The surface this binder covers is a patch of aromatic and other nonpolar side chains, edged with positive charges, on a replication protein from an unclassified Sporosarcina. The binder is a 79-residue helical minibinder. Nothing here has been tested at the bench: the structures and all effects on binding are computed.

The target: MSILEKEPLQFDRALAAKIGFNESIVLQQLHALLLDSEDMEGQQWVCKSYNAWRVQFPFWSVDTIKRTIKKLEKAGYIHSKRVGQKEKWYSVNYETCTTEAITLLPVYSDEKN

The starting binder: QIEALKKRLAYIGKEMDRLLRLEKASSSSAEKASLARQRENYQQEKINTYLRLFDAVEQYVAQQGGLEDFGEAALRLIN

Backbone model:
């Protein structure tokens, strides 16, 4: 763990106001995780346990995380599935995002010189 | 003031859910359009209420001397 690992929390206020505060953070985070899997074509899935969510966002209870995911699923922004007993997998429904004029920002564009 | 804005958001959410259920149950195009307009009005109020909530969190951070990150304060205070 590096001293520089603590980054300011970034979130899109306009997105948060449109879809909900927690919902915007989860959706943006899942998009960032999917970008890190960039060499997979087509629909991608990423794994994140409820405990991993809580380590990253310690103010969230498991119930808060579950409610946030449920709202995103009901709105059609994500799909989730459980593999085994503890693993939750997520994908972002980019078709719905495009239809609702939601643009999820890639973080890596600022990494270029 | 943050708690009052959170309560308003919860109320707005309940009303939008109610209006959507009524819209889905209606067989009248005119009624569906009216319910959709009411939901859109609540959507605009929701957006404005969130923006005021973020402003309130910024004010809180400023009163604490600006030492806490805005995003971390928002996570703690809004939840």

At the outset, the binder's second helix lies along the target's Arg13, Ala16, Ala17 and Lys18, while its third helix covers the target's Phe11, Phe21, Phe59 and Trp60. Each mutant is built on the incumbent, the best design up to that point, and compared with it. Mutations are always in the binder.

What do asparagine in place of Phe70, leucine in place of Ala74 and leucine in place of Ile78 do to affinity?

Prediction: They raise it, and this mutant becomes the incumbent. All three sit in the third helix. Leu74 meets the target's Phe11 and Phe21 as alanine did, but offers more nonpolar surface, and Leu78 keeps the contact with Phe21. Asn70 gives up the phenylalanine's packing against the target's Phe11 and Arg13. The salt bridge to Arg13 also passes from the binder's Glu58 to its Asp55. Fuller packing by the leucines is a plausible explanation, though this mutant cannot separate the mutations.

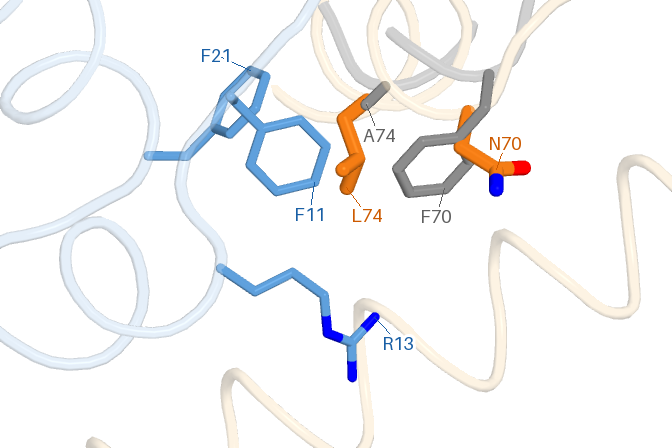
Leucine in place of Ala74 and asparagine in place of Phe70 near the target's Phe11, Arg13 and Phe21, with old side chains gray, new ones orange and target residues blue. In every panel, a dashed line is a polar contact in that particular model; some don't hold up in repeat predictions, and the text doesn't count them.

Does asparagine in place of Tyr50 make a stronger binder than the incumbent?

Prediction: Yes, stronger, and Asn50 is carried forward. The tyrosine, in the second helix, rested on the target's Ala17 and Gly20. Asparagine still touches Ala17 and hydrogen-bonds to the backbone of the target's Ala16 and Ala17, while the binder's Phe54 regains a contact with the target's Phe21. Where a target offers mostly backbone and tiny side chains, a compact amide probably fits better than a large ring.

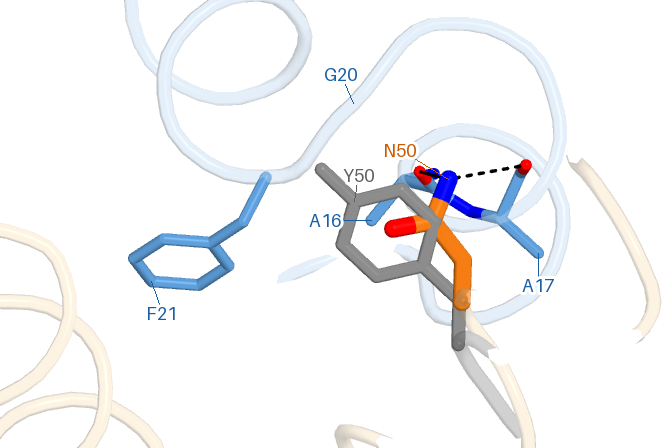
Asparagine in place of Tyr50, beside the target's Ala16, Ala17, Gly20 and Phe21.

Is there any binding penalty from proline in place of Glu58?

Prediction: Yes, a large one. Glu58, in the second helix, only grazes the target's Arg13 in the incumbent, yet the mutant has no reliable bound arrangement. Proline removes a negative charge near that arginine and cannot donate the backbone hydrogen bond a helix needs. Either could matter.

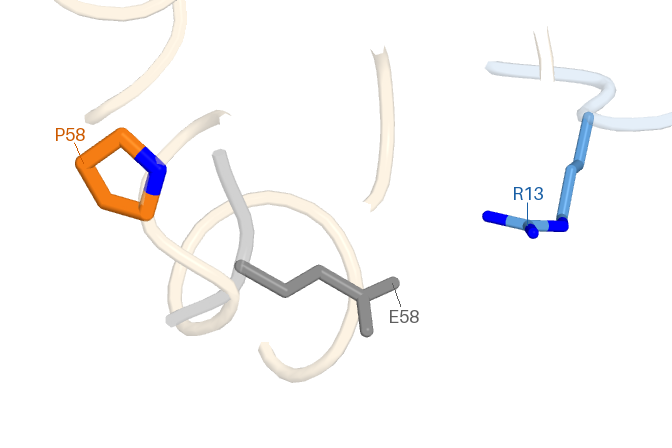
Proline in place of Glu58, with the target's Arg13.

Is binding gained or reduced with serine in place of Asn50, histidine in place of Phe54 and isoleucine in place of Arg76?

Prediction: Greatly reduced, and the binder cannot be placed with confidence. Phe54 had covered the target's Arg13, Ala16, Ala17 and Phe21, a job that a smaller, more polar histidine may do poorly. Serine may be too short for Asn50's backbone bonds, and isoleucine replaces an arginine that lay on the target's Phe59. The blame cannot be divided among them.

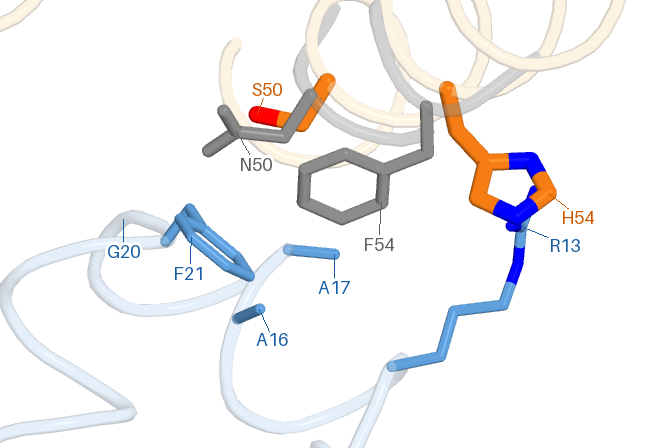
Histidine in place of Phe54 and serine in place of Asn50, overlaid on the incumbent's pose near the target's Arg13, Ala16, Ala17 and Phe21.

Weaker or stronger: the binder with arginine in place of Gln59, serine in place of Asp69 and glycine in place of Leu74?

Prediction: Weaker, and it shifts on the target. Binder position 59 makes no lasting contact either way. Ser69, in the loop before the third helix, loses the aspartate's hold on the target's Pro8 and the backbone of Leu9. Gly74 has no side chain to lay on the target's Phe11 and Phe21, and glycine also tends to loosen helices. New hydrogen bonds from the binder's Asn79 to the target's Asn22 and Trp60 apparently cannot compensate.

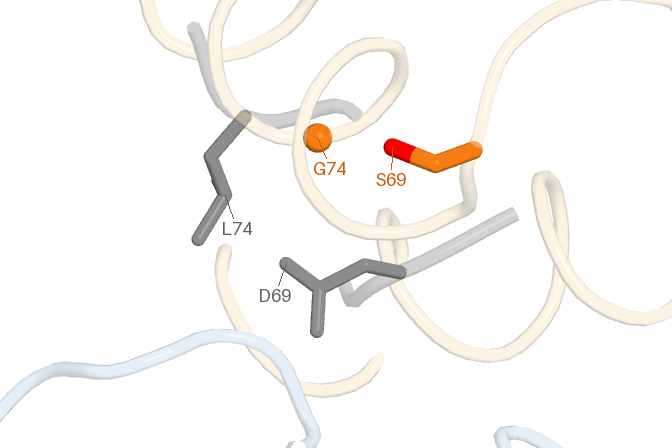
Serine in place of Asp69 and glycine in place of Leu74, with the old binder overlaid on the new pose and no target residue near enough to draw.

Does tryptophan in place of Glu58 leave binding better or worse?

Prediction: Far worse, with no convincing way to dock. Tryptophan suits a helix much better than proline does, so helix breaking cannot be the whole story here. Both mutations remove the acid near the target's Arg13, which suggests that its charge matters more than its faint contact implies.

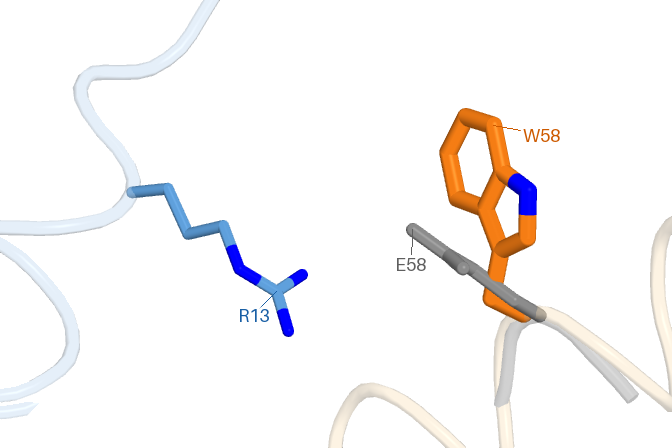
Tryptophan in place of Glu58, overlaid on the incumbent's pose beside the target's Arg13.

What does glutamine in place of Leu51 do to affinity?

Prediction: It leaves it about unchanged, so Leu51 stays. This second-helix leucine leans on the target's Arg13 and Ala17. Glutamine loses that packing but makes a hydrogen bond to Arg13 through its own backbone, in what looks like an even trade.

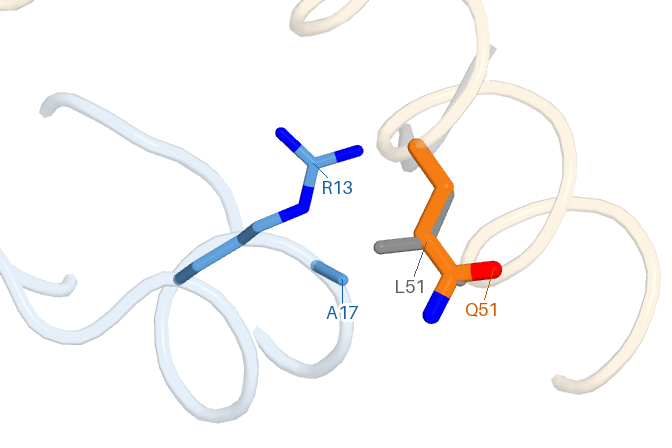
Glutamine in place of Leu51, next to the target's Arg13 and Ala17.

Is the mutant with asparagine in place of Asp69 a stronger binder than the incumbent?

Prediction: No, roughly equivalent, and Asp69 is kept. The two side chains have nearly the same shape, and both touch the target's Pro8 and hydrogen-bond to the backbone of Leu9. This loop position seems not to need the charge.

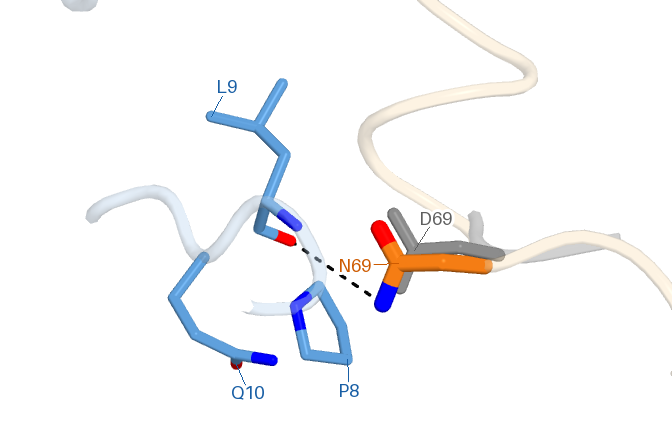
Asparagine in place of Asp69, by the target's Pro8, Leu9 and Gln10.

Does binding pay a penalty for aspartate in place of Arg21, methionine in place of Lys46 and phenylalanine in place of Asn70?

Prediction: No, it gets a bonus, and this mutant takes over as incumbent. In the first helix, Arg21 had no steady partner, whereas Asp21 forms a salt bridge with the target's Lys74. Phe70 returns to its original seat on the target's Phe11 and Arg13. Met46, in the second helix, loses the lysine's hydrogen bond to the backbone of the target's Ile19 and only brushes that stretch. The salt bridge and restored ring are the likeliest contributors, but neither is tested alone.

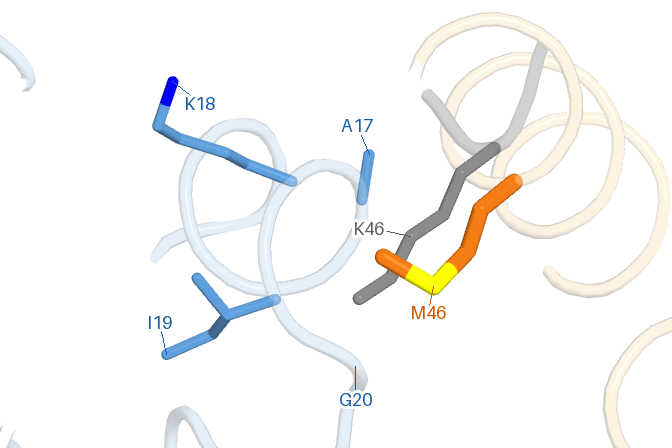
Methionine in place of Lys46, near the target's Ala17, Lys18, Ile19 and Gly20.

Do histidine in place of Asn50, tyrosine in place of Arg76 and glutamine in place of Asn79 bring a gain or a reduction in binding?

Prediction: A large reduction. His50 preserves the contacts with the target's Ala17, and Tyr76 rests on the target's Phe59 as arginine did. Gln79, the binder's last residue, moves from the target's Trp60 to Phe59. These modest changes do not explain so steep a drop.

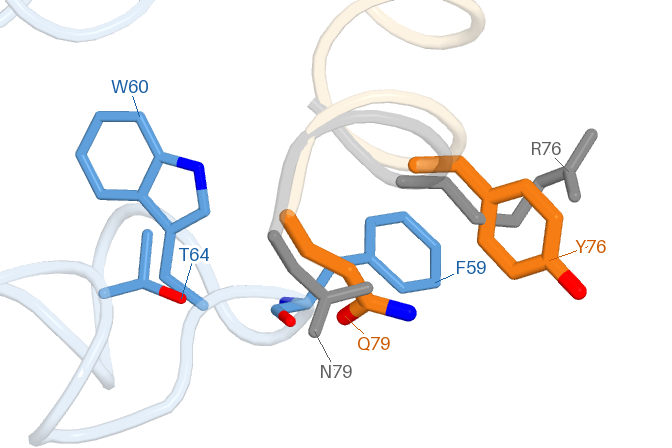
Glutamine in place of Asn79 and tyrosine in place of Arg76, with the target's Phe59, Trp60 and Thr64.

Is the binder weaker or stronger with leucine in place of Asn79?

Prediction: Much weaker. Asparagine sat against the target's Trp60, but leucine merely skims the target's Phe59, Thr64 and Arg67, and the binder's Arg76 comes off Phe59. Despite the aromatic neighbors, a greasier side chain finds no snug site. Glutamine also left Trp60, so asparagine's particular size and polarity may be what fits.

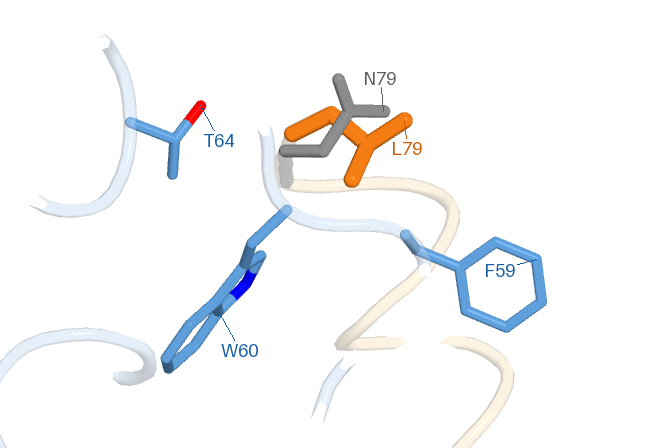
Leucine in place of Asn79, near the target's Phe59, Trp60 and Thr64.

Is binding better or worse with tryptophan in place of Gln43, methionine in place of Asn50 and tryptophan in place of Asp69?

Prediction: Far worse, and no dependable complex emerges. Each original residue hydrogen-bonds to the target's backbone: Gln43, in the second helix, at Lys18, Asn50 at Ala17 and Asp69 at Leu9. Bulkier, largely nonpolar replacements are unlikely to reproduce those bonds, though no single one can be blamed.

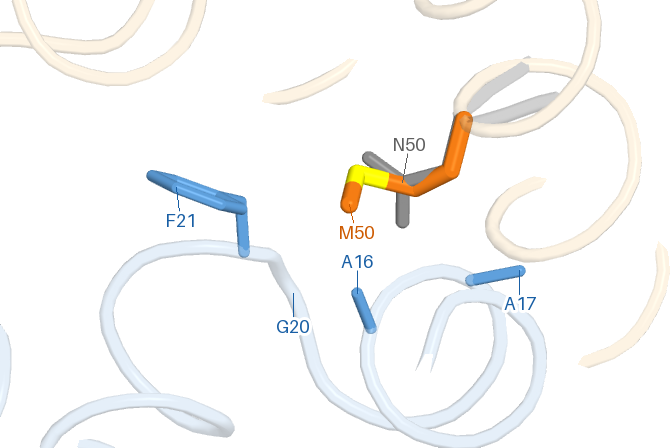
Methionine in place of Asn50, overlaid on the incumbent's pose by the target's Ala16, Ala17, Gly20 and Phe21.

What happens to affinity with arginine in place of Glu72, lysine in place of Leu74 and glutamine in place of Leu78?

Prediction: It falls sharply, and the binder's position becomes uncertain. Glu72 has only glancing contact with the target's Lys6, Leu9 and Phe59, but both leucines press on the target's Phe21, and Leu74 also on Phe11. Putting charged and polar groups against those rings is probably costly, and Arg72 may be repelled by Lys6.

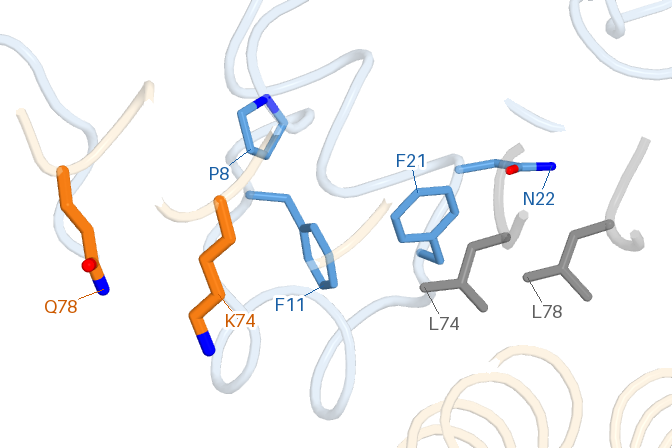
Lysine in place of Leu74 and glutamine in place of Leu78, overlaid on the incumbent's pose near the target's Phe11, Phe21 and Asn22.

Do aspartate in place of Asn50, phenylalanine in place of Leu75 and aspartate in place of Asn79 make a stronger binder?

Prediction: No, a much weaker one. Asp50 loses the hydrogen bond to the backbone of the target's Ala17, as expected if that bond needs a donor. Phe75, in the third helix, keeps the leucine's contacts with the target's Leu9, Phe21, Phe57 and Trp60 and adds Ile25 and Phe59. Asp79 trades Trp60 for a hydrogen bond to the target's Thr64, and the binder's Arg76 and Leu78 lose their links to the target's Phe59 and Asn22, respectively. Whether the larger ring helps or crowds is unresolved.

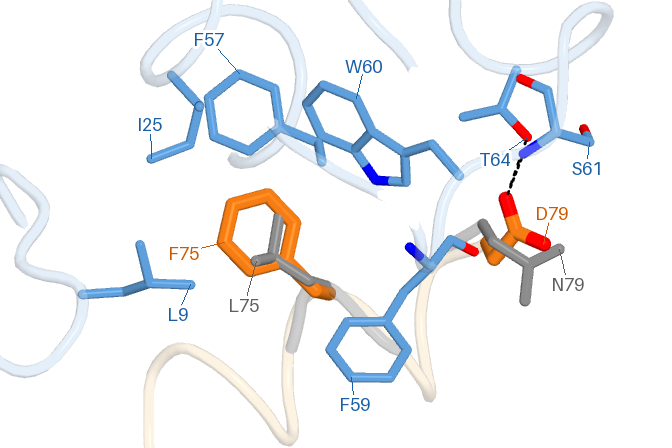
Phenylalanine in place of Leu75 and aspartate in place of Asn79, among the target's Leu9, Ile25, Phe57, Phe59, Trp60 and Thr64.

Any binding penalty from aspartate in place of Asn50, alanine in place of Asp69 and isoleucine in place of Leu78?

Prediction: Yes, a heavy one, with no trustworthy binding mode. Asp50 again lacks a side-chain donor for the target's Ala17, and Ala69 has no polar group to offer the backbone of the target's Leu9. Ile78 reshapes a side chain that lay on the target's Phe21. Any of these could contribute.

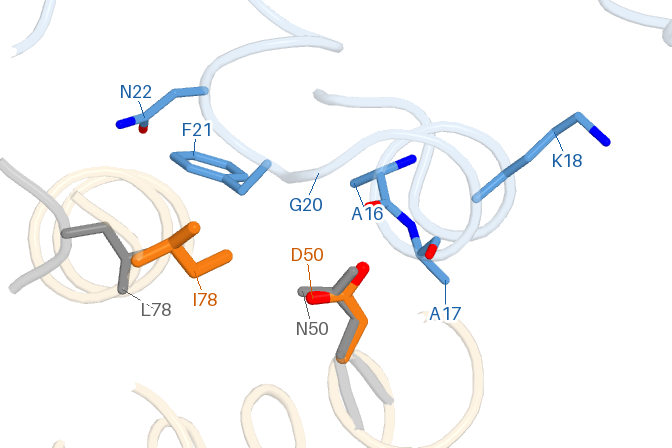
Aspartate in place of Asn50 and isoleucine in place of Leu78, overlaid on the incumbent's pose by the target's Ala16, Ala17, Phe21 and Asn22.

Is binding gained or reduced with isoleucine in place of Leu78 on its own?

Prediction: Sharply reduced. Isoleucine still touches the target's Phe21, but the hydrogen bond from this residue's backbone to the target's Asn22 disappears. Branching close to the backbone may distort the end of the helix. This also suggests that Leu78 helped in the first mutant, although the background differs.

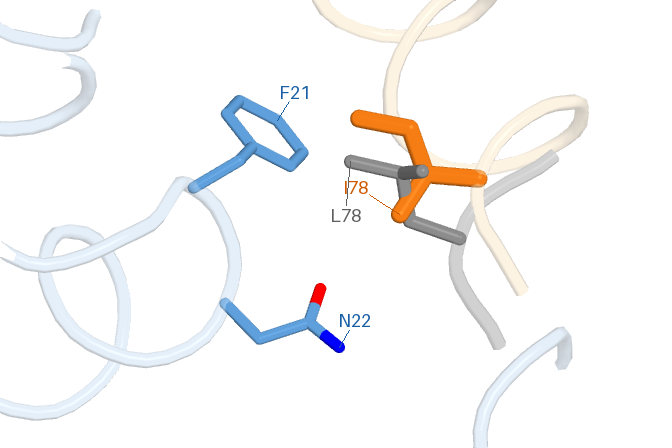
Isoleucine in place of Leu78, against the target's Phe21 and Asn22.

Weaker or stronger: the binder with lysine in place of Leu20, leucine in place of Glu58 and proline in place of Asn79?

Prediction: Far weaker, with no credible placement on the target. Leu20, in the first helix, lay against the target's Lys74, where another lysine would bring like charges together. Leu58 cannot form the salt bridge that Glu58 makes with the target's Arg13 in this incumbent, and proline replaces the residue resting on the target's Trp60. All are plausible causes.

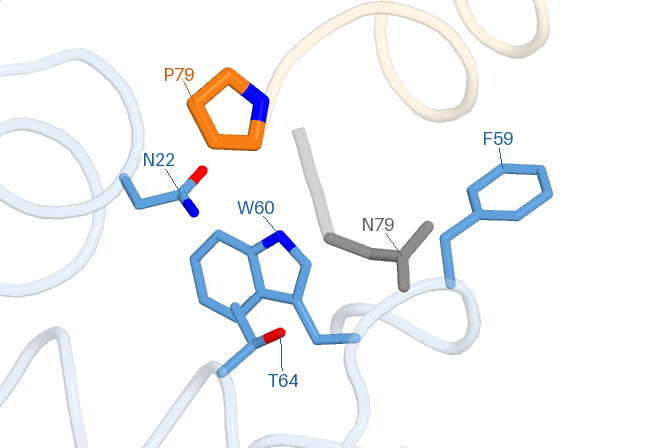
Proline in place of Asn79, overlaid on the incumbent's pose near the target's Asn22, Phe59, Trp60 and Thr64.

The best design overall is the mutant that introduced Asp21 and Met46 and restored Phe70. It also carries Asn50, Leu74 and Leu78. It is predicted to bind far better than the starting design, and its interface is modelled with confidence.

Its sequence: QIEALKKRLAYIGKEMDRLLDLEKASSSSAEKASLARQRENYQQEMINTNLRLFDAVEQYVAQQGGLEDFGEALLRLLN

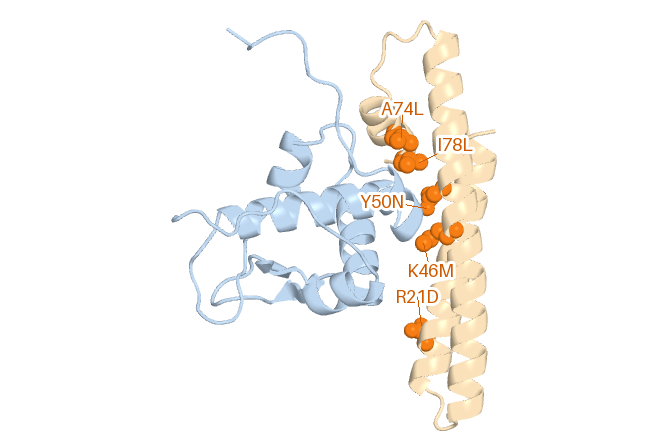
The whole final complex, with the target pale blue, the binder pale orange and side chains that differ from the start as orange spheres.

So what does this target want? The predictions favor a nonpolar core over its Phe11, Phe21 and neighboring rings, supplied by the binder's Phe54, Phe70, Leu74, Leu75 and Leu78. Shape counts, with leucine clearly preferred to isoleucine at 78. Around that core they favor polar side chains that bond to the target's backbone: Gln43, Asn50, and aspartate or asparagine at 69. They also favor acids facing the target's positive charges, with the binder's Asp55 and Glu58 at Arg13 and its Asp21 at the target's Lys74. At the binder's tail, Arg76 lies on the target's Phe59 and Asn79 on Trp60, while binder position 51 tolerates either leucine or glutamine.

The predictions argue most directly against proline or tryptophan at binder position 58, tyrosine at 50, isoleucine at 78 and leucine at 79. Less directly, because those mutations come in groups, they discourage shrinking the core side chains, making them polar, or giving up the hydrogen bonds to the target's backbone.